The surface that this 65-residue minibinder covers on S-formylglutathione hydrolase, from Dikarya, is built mostly of loops and helices, with aromatic side chains set among polar and charged ones. Every structure and binding outcome here comes from computation, and none from measurement.

Target sequence: MSLNVSSQNKVFGGILTKYSFLSKVLGNLNANMNVFVPEGASDSHKVPVLYYLSGLTCTEDNAAQKGHLFQAAAQENLAIVFPDTSPRGANIQGEEDSWDFGTGAGFYVNATKAPWSQYYHMYDHVHKEIPDMIKKANLPIDVTRASILGHSMGGHGALVLYLREPNSYRAASAFAPISHPTNCDVGKKLIQGYLEGGLEEGQAYDASLLLSKVSSRKIDILVDCGLNDNFYKDKTLQPESLIEAAKKSGLDESQVQVRLHEGYDHSYYFVSTFAADHVHWHAKFLK

Starting binder sequence: MSLNRKENEALFARIQASDDDEERLRIVEEFKENGAERYAIYSLRVFGDFLDPAERQRLIDKAAS

In silico complex, binder last:
């Protein structure tokens, strides 16, 4: 119901607060998030919000510490929200068996397969619960002016949420996203493990398939991916599938921009290189 | 044979705790022997900023070889 402050840090004139709260959407488990509020935000001047979704094995902390997002966010007068990557403490048998499934690997789906369906609702946690908690806590954030981005698993999450929720996010971007999960081993694993309806239900969590079916809608997507990324090379990421999907929907490079970079990889050195560019890009749609 | 999440984390923590280049290479080989080289590559890329860049790359190259 209410947000509890765990810690605060001043950064670029704003305040980064780590919150904890009882999450009804995650089966009444405690949930954490980081929220950056820029110096210019107040009750009389609420600011837009950018949701940052993290990748496998991460929490709400990694990108807040290593993403280098705050200087640009402060310049653009934007809040940033960093959710966690899974429920914590669900104690489901098998929850700790893999690095890419269960703990730290919620994949931003609403799980429909028992026992995961009791707790693993990261889609609704990000899309419905967190904005509600921010609004009810009366933070100086205008949750109706939102955009979304993410890295890796979180890049998948950002694109899927954007494409499925046409009235919720002004634009979406991603670093090294898992772009076509119905067509890679990591994606097939999450689909089979979390989703009762298997591959057919999993199509609703595949950004490339969603993008290929878009019509009569404004689309603004920016994707960066490194050519030296091991998961690009082994076809886990498949960012080119977004280009192909955009063509099927009659969208061009100004609407869906996929940039492939020599020498860059899957690290936060890559993320931090392009982080300010993404924040400034999102700001154009939030003002 | 694969490692569970706690085993993967424990093995990576041994890389974090080591100050010996040869020991870190042996730990990467242990990841590979257990079919966990994808986790090792991921963790070295995402969490490996405690390592000198050349050492980190050497370990990544070993995991990917």
């Amino acid at each position: 119901m209410s947000l509890n402050v765990s810690s605060q840090n001043k950064v670029f004139g704003g305040i980064l607060t780590k919150y904890s709260f009882l999450s009804k959407v995650l089966g009444n488990l405690n949930a954490n998030m980081n929220v950056f509020v820029p110096e210019g935000a107040s009750d009389s001047h609420k600011v837009p919000v950018l949701y940052y979704l993290s990748g496998l094995t991460c929490t709400e902390d990694n990108a807040a510490q290593k993403g280098h997002l705050f200087q640009a966010a402060a310049q653009e007068n934007l809040a940033i929200v960093f959710p966690d990557t899974s429920p914590r403490g669900a104690n489901i048998q098998g929850e700790e068996d893999s690095w890419d499934f269960g703990t730290g690997a919620g994949f931003y789906v609403n799980a429909t397969k028992a026992p995961w369906s009791q707790y693993y609702h990261m889609y609704d946690h990000v899309h419905k619960e967190i904005p509600d908690m921010i609004k009810k806590a009366n933070l100086p954030i205008d949750v109706t002016r939102a955009s979304i981005l993410g890295h890796s698993m979180g890049g998948h999450g950002a694109l899927v949420l954007y494409l499925r929720e046409p009235n919720s996010y002004r634009a979406a971007s991603a670093f090294a996203p898992i772009s076509h999960p119905t067509n890679c081993d990591v994606g097939k694993k999450l689909i089979q493990g979390y989703l009762e309806g298997g591959l057919e239900e999993g199509q609703a969590y595949d950004a490339s398939l969603l993008l290929s079916k878009v019509s009569s809608r404004k689309i603004d997507i920016l994707v960066d991916c490194g050519l030296n990324d091991n998961f690009y090379k082994d076809k886990t990421l498949q960012p080119e599938s977004l280009i192909e999907a955009a063509k099927k929907s009659g969208l061009d490079e100004s609407q869906v921009q996929v940039r492939l970079h020599e020498g860059y990889d899957h690290s936060y050195y890559f993320v931090s290189t392009f982080a300010a560019d993404h924040v400034h890009w999102h700001a154009k749609f939030l003002k | 044979m694969s490692l569970n999440r706690k085993e993967n984390e424990a093995l990576f923590a041994r890389i974090q705790a080591s100050d010996d280049d040869e020991e870190r290479l042996r730990i990467v080989e242990e990841f590979k022997e257990n079919g966990a080289e994808r986790y090792a590559i991921y963790s070295l890329r995402v969490f490996g900023d405690f390592l000198d860049p050349a050492e980190r790359q050497r370990l990544i190259d070993k995991a990917a070889s």

The binder's third helix lies across the target's Leu56, Thr57, Trp99, Phe231 and the stretch from Asp265 to Tyr268. Its first helix reaches target Glu96, and its fourth reaches Tyr269. Each variant is made from, and compared with, the incumbent, the best design so far.

Is Arg38 to Met good or bad for binding? Very bad, by prediction. In the binder's third helix, Arg38 rests against target Phe231, forms a salt bridge with Asp234 and hydrogen-bonds to Thr236. Methionine cannot replace those polar links, which may be why the variant has no reliable placement on the target. The starting design stays.

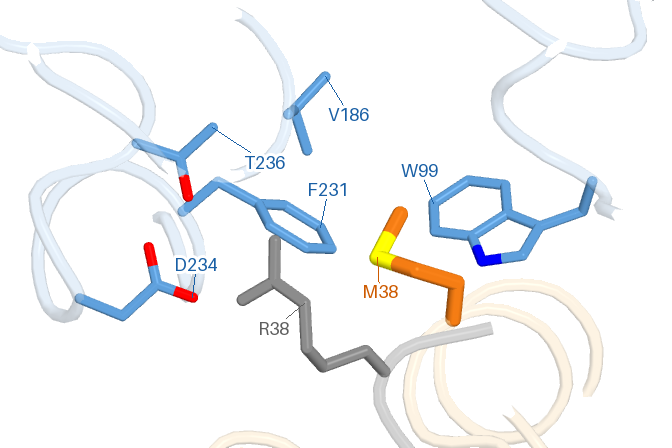
Arg38 to Met, overlaid on the earlier pose, with the old side chain gray, the new one orange, and target residues including Phe231, Asp234 and Thr236 blue. The close-ups each come from a single predicted structure, whose polar contacts are dashed; the text goes by what most predictions agree on, which may be fewer bonds.

Does the variant with Arg5 to Phe and Val46 to Ile bind less well than the incumbent? Yes, it is predicted to bind far less well. Arg5, in the first helix, holds target Glu96 through a salt bridge and a backbone hydrogen bond, while Val46, in the third, touches target Tyr268. Phenylalanine removes the charge and isoleucine adds bulk, but neither can be singled out, and the modelled complex is too uncertain to interpret.

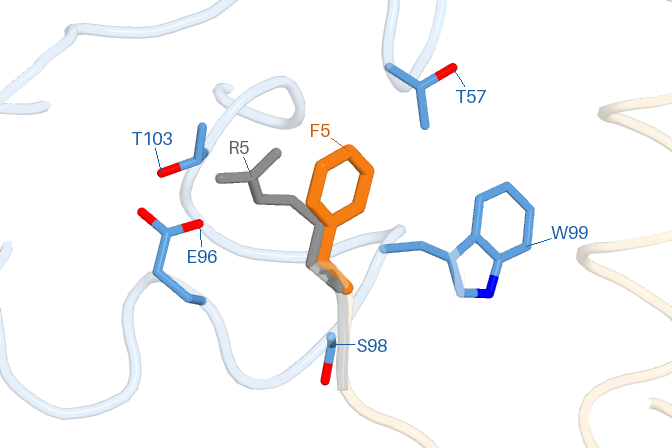
Arg5 to Phe, overlaid on the earlier pose, near target Glu96, Trp99 and Thr103.

Is a variant combining Arg38 to Met with Phe47 to His a tighter or a looser binder? Much tighter, as modelled, and both mutations are carried forward. Met38 keeps only the contact with target Phe231. In the third helix, Phe47 lies against target Thr57 and Cys58; histidine gives up Cys58 but adds a hydrogen bond to Thr57. The backbone of binder Val46 also gains a hydrogen bond to target Lys66. Since Met38 alone fares badly, His47 accounts for the turnaround, perhaps because a polar ring suits the threonine hydroxyl. Whether Met38 helps alongside it is untested.

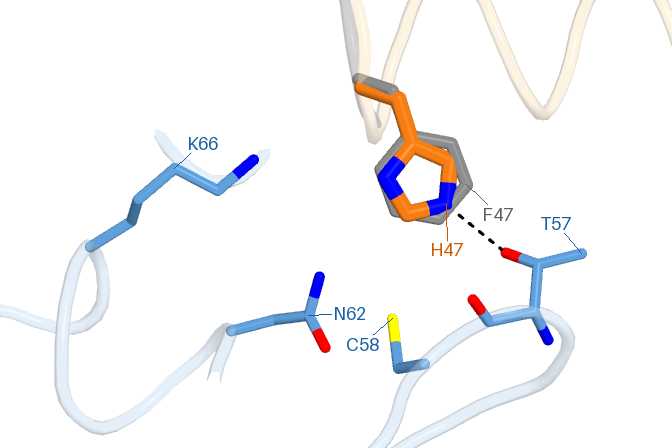
Phe47 to His, with target Thr57, Cys58, Asn62 and Lys66.

What happens to binding on changing His47 to Asn? Predicted binding decreases, so histidine stays. Asparagine still hydrogen-bonds to target Thr57 but no longer packs against it, which suggests that the hydrogen bond supplies only part of histidine's value.

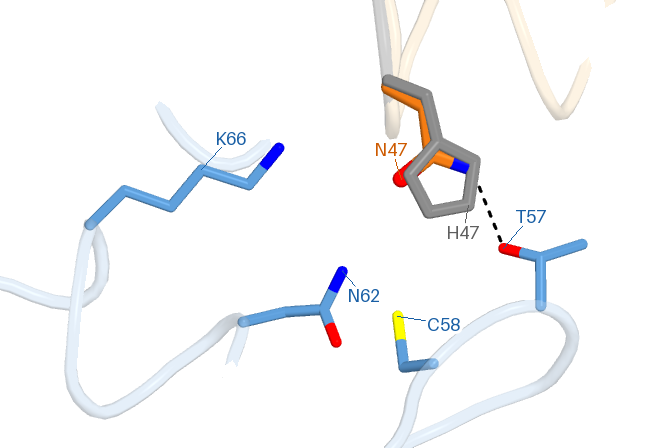
His47 to Asn, beside target Thr57 and Cys58.

How do Tyr42 to His and Ala64 to Arg together affect affinity? Computed affinity falls sharply. From the third helix, Tyr42 hydrogen-bonds to the backbone of target Leu56 and nestles among Leu56, Thr57, Trp99, Phe231 and His266. The smaller histidine keeps that bond and adds one to Thr57, but loses the packing with Leu56 and His266. In the fourth helix, Ala64 only grazes target Asn230, whereas arginine brings positive charge close to target Lys233. Poorer fit, repulsion or both could be responsible.

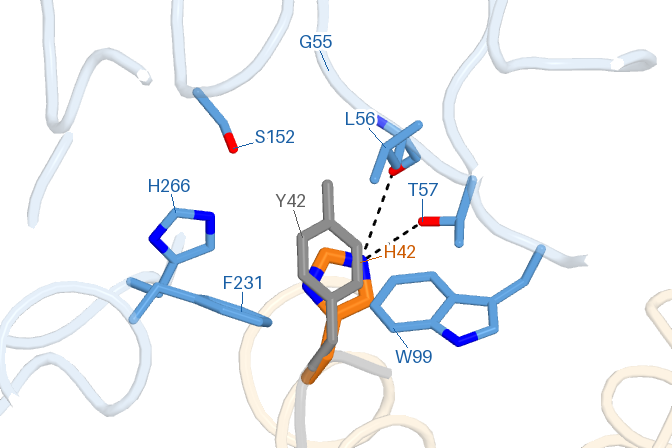
Tyr42 to His, among target Leu56, Thr57, Trp99, Phe231 and His266.

Is Val46 to Thr with Arg56 to Val favourable or unfavourable? Strongly unfavourable, in the prediction. Threonine preserves valine's contacts with target Lys66 and Tyr268. Arg56, in the fourth helix, leans on target Tyr269, but the short valine finds no lasting partner, and binder Arg45 loses its hydrogen bond to target Asn230. These losses may explain the result, though a cost from the more polar Thr46 cannot be excluded.

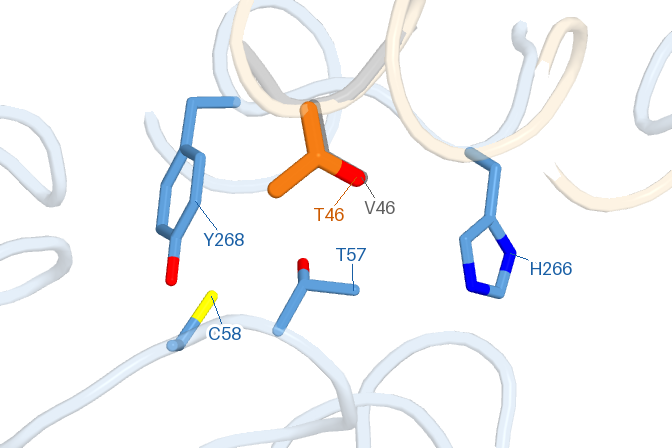
Val46 to Thr, near target His266 and Tyr268.

Is His47 to Lys good or bad for binding? Bad, by a wide computed margin. Lysine still packs against target Thr57 and hydrogen-bonds to both its side chain and its backbone, so the contacts do not explain the drop. The cost of ordering a flexible chain, or of placing its charge near target Lys66, may contribute.

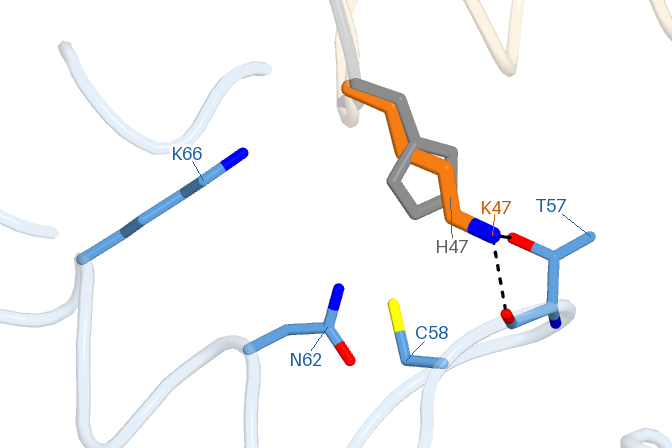
His47 to Lys, with target Thr57, Asn62 and Lys66.

Does the Tyr39 to Glu variant bind less well than the incumbent? Yes, it is expected to. Both side chains reach from the third helix to target Trp99. A tyrosine ring probably makes a better partner for the broad indole than a carboxylate, which prefers water.

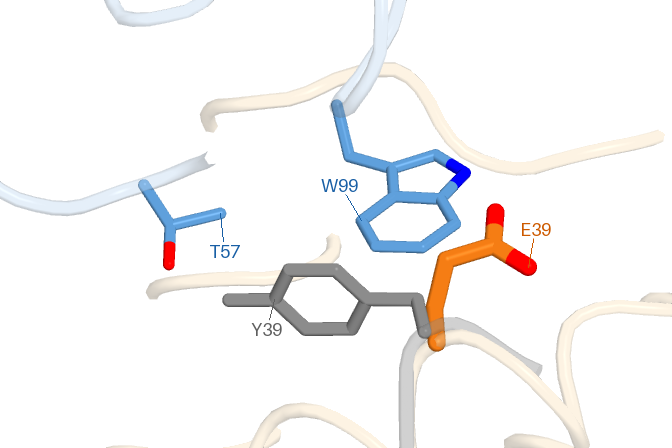
Tyr39 to Glu, beside target Thr57 and Trp99.

Do Tyr42 to Phe and Asp49 to Ser make a tighter or a looser binder? A far looser one is predicted, with no dependable binding arrangement. Phenylalanine lacks the hydroxyl that tyrosine can offer the backbone of target Leu56. Serine, in the loop after the third helix, cannot reproduce Asp49's salt bridge with target Lys66. Either loss could matter, and their shares are unknown.

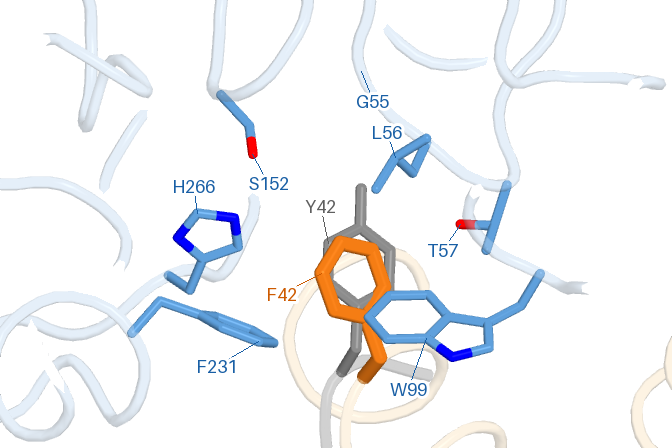
Tyr42 to Phe, among target Leu56, Trp99, Phe231 and His266.

What happens on introducing Arg5 to Met and Val46 to Glu? Modelled binding drops steeply, and the binder's position is again uncertain. Methionine forfeits the charge pairing with target Glu96, while glutamate puts a charge where valine meets the ring of target Tyr268. Both replacements of Arg5 come with a mutation at position 46, so its own importance remains an inference.

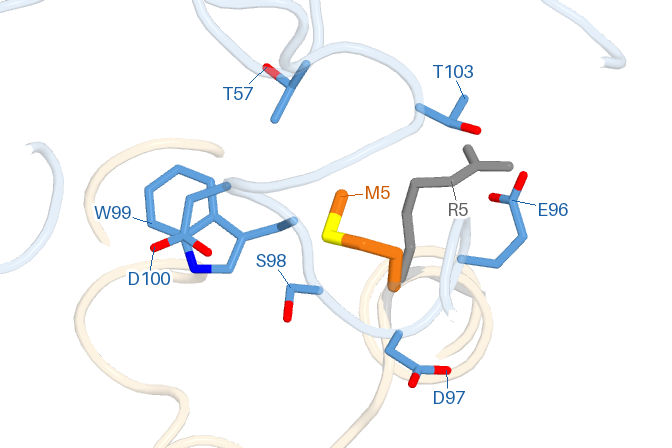
Arg5 to Met, overlaid on the earlier pose, near target Glu96, Asp97 and Thr103.

What is the effect of His47 to Gln on affinity? Predicted affinity decreases greatly. Glutamine hydrogen-bonds to the side chain and backbone of target Thr57 but loses histidine's packing. Asparagine, lysine and glutamine all bond to Thr57 and all fall short, while phenylalanine offers a ring without the bond. The site seems to prefer a compact ring and a polar group together.

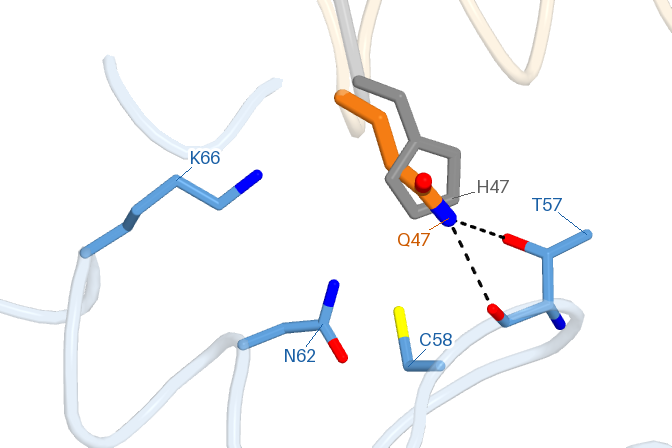
His47 to Gln, with target Thr57, Cys58 and Asn62.

Is Arg45 to Gln favourable or unfavourable for binding? Favourable, as computed, and this variant becomes the incumbent. Arg45, in the third helix, hydrogen-bonds to target Asn230, lies along Asp265, His266 and Ser267, and forms a salt bridge with Asp265. Glutamine loses the salt bridge, keeps the rest and adds a hydrogen bond to the backbone of His266. Binder Arg56 now pairs with Asp265, so the gain may come from adding a backbone bond while that charge still has a partner.

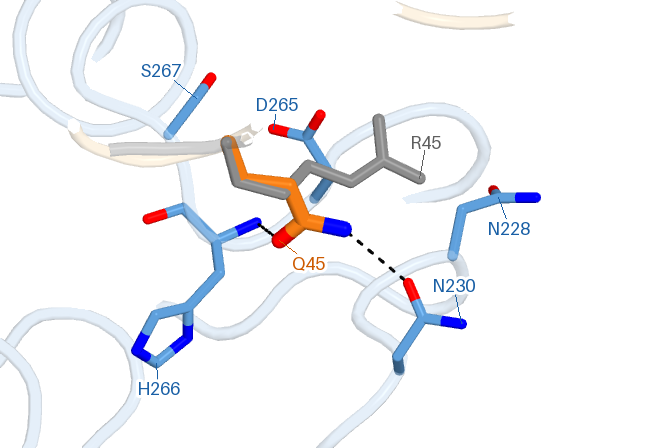
Arg45 to Gln, with target Asn230, Asp265, His266 and Ser267.

Is Arg56 to Val on its own good or bad for binding? Bad, according to the prediction. Valine loses both the salt bridge with target Asp265 and the contact with Tyr269. Binder Gln45 also loses its hold on Asp265 and its bond to the His266 backbone, suggesting that the long arginine steadies the neighbouring interface.

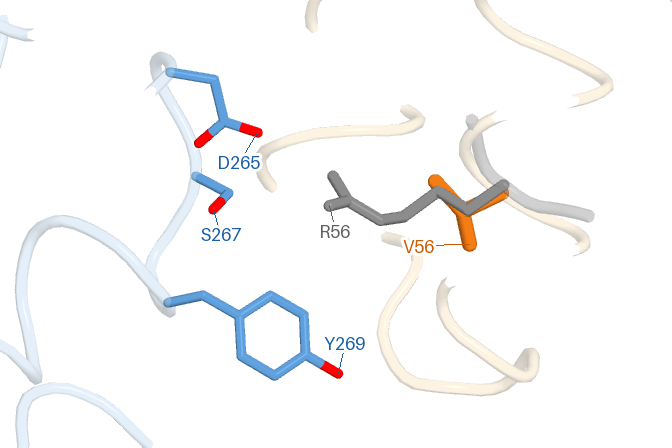
Arg56 to Val, near target Asp265, Ser267 and Tyr269.

Does the Asp49 to Glu variant bind less well than the incumbent? No, it is predicted to bind about as well. The longer acid keeps the salt bridge with target Lys66 and adds packing against Lys66 and Tyr269. That extra contact brings no evident benefit, and Asp49 stays.

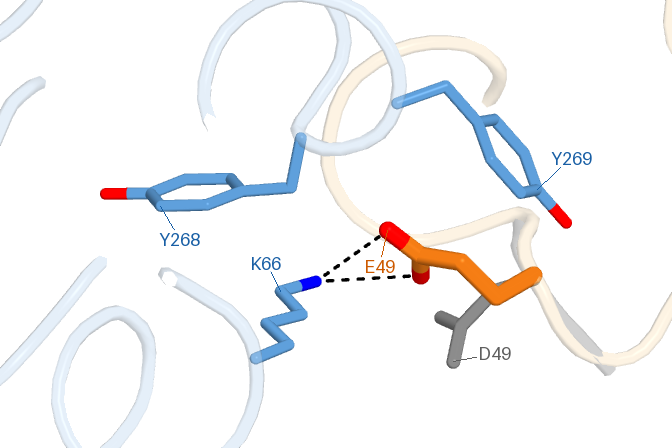
Asp49 to Glu, beside target Lys66, Tyr268 and Tyr269.

How does affinity respond to Tyr39 to Lys with Tyr42 to His? Computed affinity is much lower. Lys39 still touches target Trp99, though without an aromatic face. His42 loses the hydrogen bond to the backbone of target Leu56 and the contact with His266, and binder Gln45 loses its bond to that same histidine. Both His42 variants give up packing on His266, hinting that tyrosine's reach matters, but each carries a second mutation.

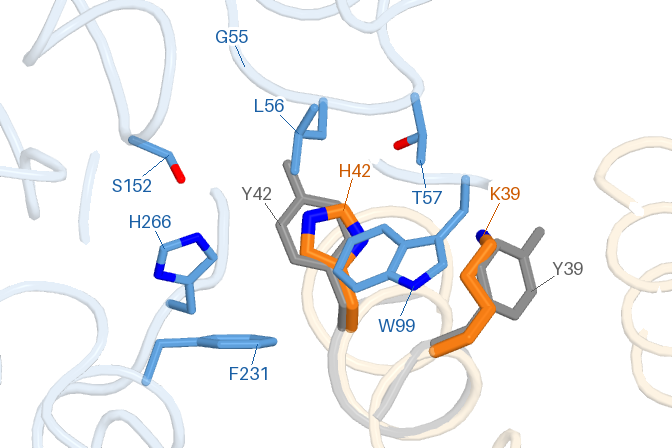
Tyr42 to His and Tyr39 to Lys, with target Leu56, Trp99, Phe231 and His266.

The best design overall carries Arg38 to Met, Arg45 to Gln and Phe47 to His. It is predicted to bind far better than the start, with a confidently modelled interface.

Final binder sequence: MSLNRKENEALFARIQASDDDEERLRIVEEFKENGAEMYAIYSLQVHGDFLDPAERQRLIDKAAS

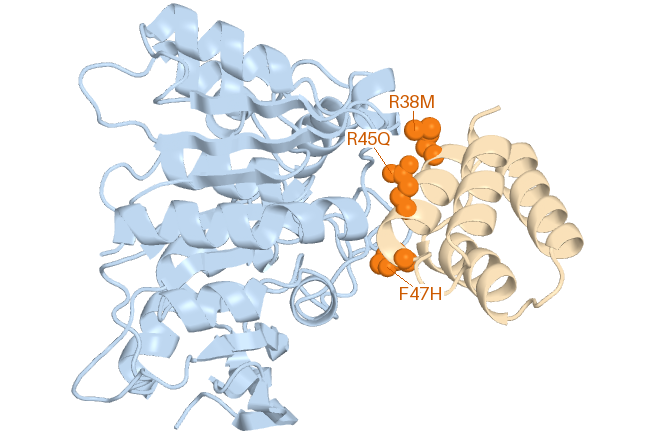
The whole final complex, with the target pale blue, the binder pale orange and the side chains that differ from the start as orange spheres.

The predictions favour a third helix that combines aromatic packing with well-placed hydrogen bonds. The clearest preferences are for binder His47 against target Thr57, Gln45 at Asn230 and the His266 backbone, and Tyr39 against Trp99, supported by the fourth helix's Arg56 at Asp265 and Tyr269. Paired mutations suggest, less firmly, keeping Tyr42 in its pocket, a positive Arg5 by target Glu96 and a small nonpolar Val46 by Tyr268. Either acid serves at binder position 49, opposite target Lys66.

The predictions disfavour amides or lysine at binder position 47, glutamate at 39, a short valine at 56, and Met38 while Phe47 remains. Extra hydrogen bonds alone do not make a better design here; the favoured side chains also appear to fit the shape of the surface.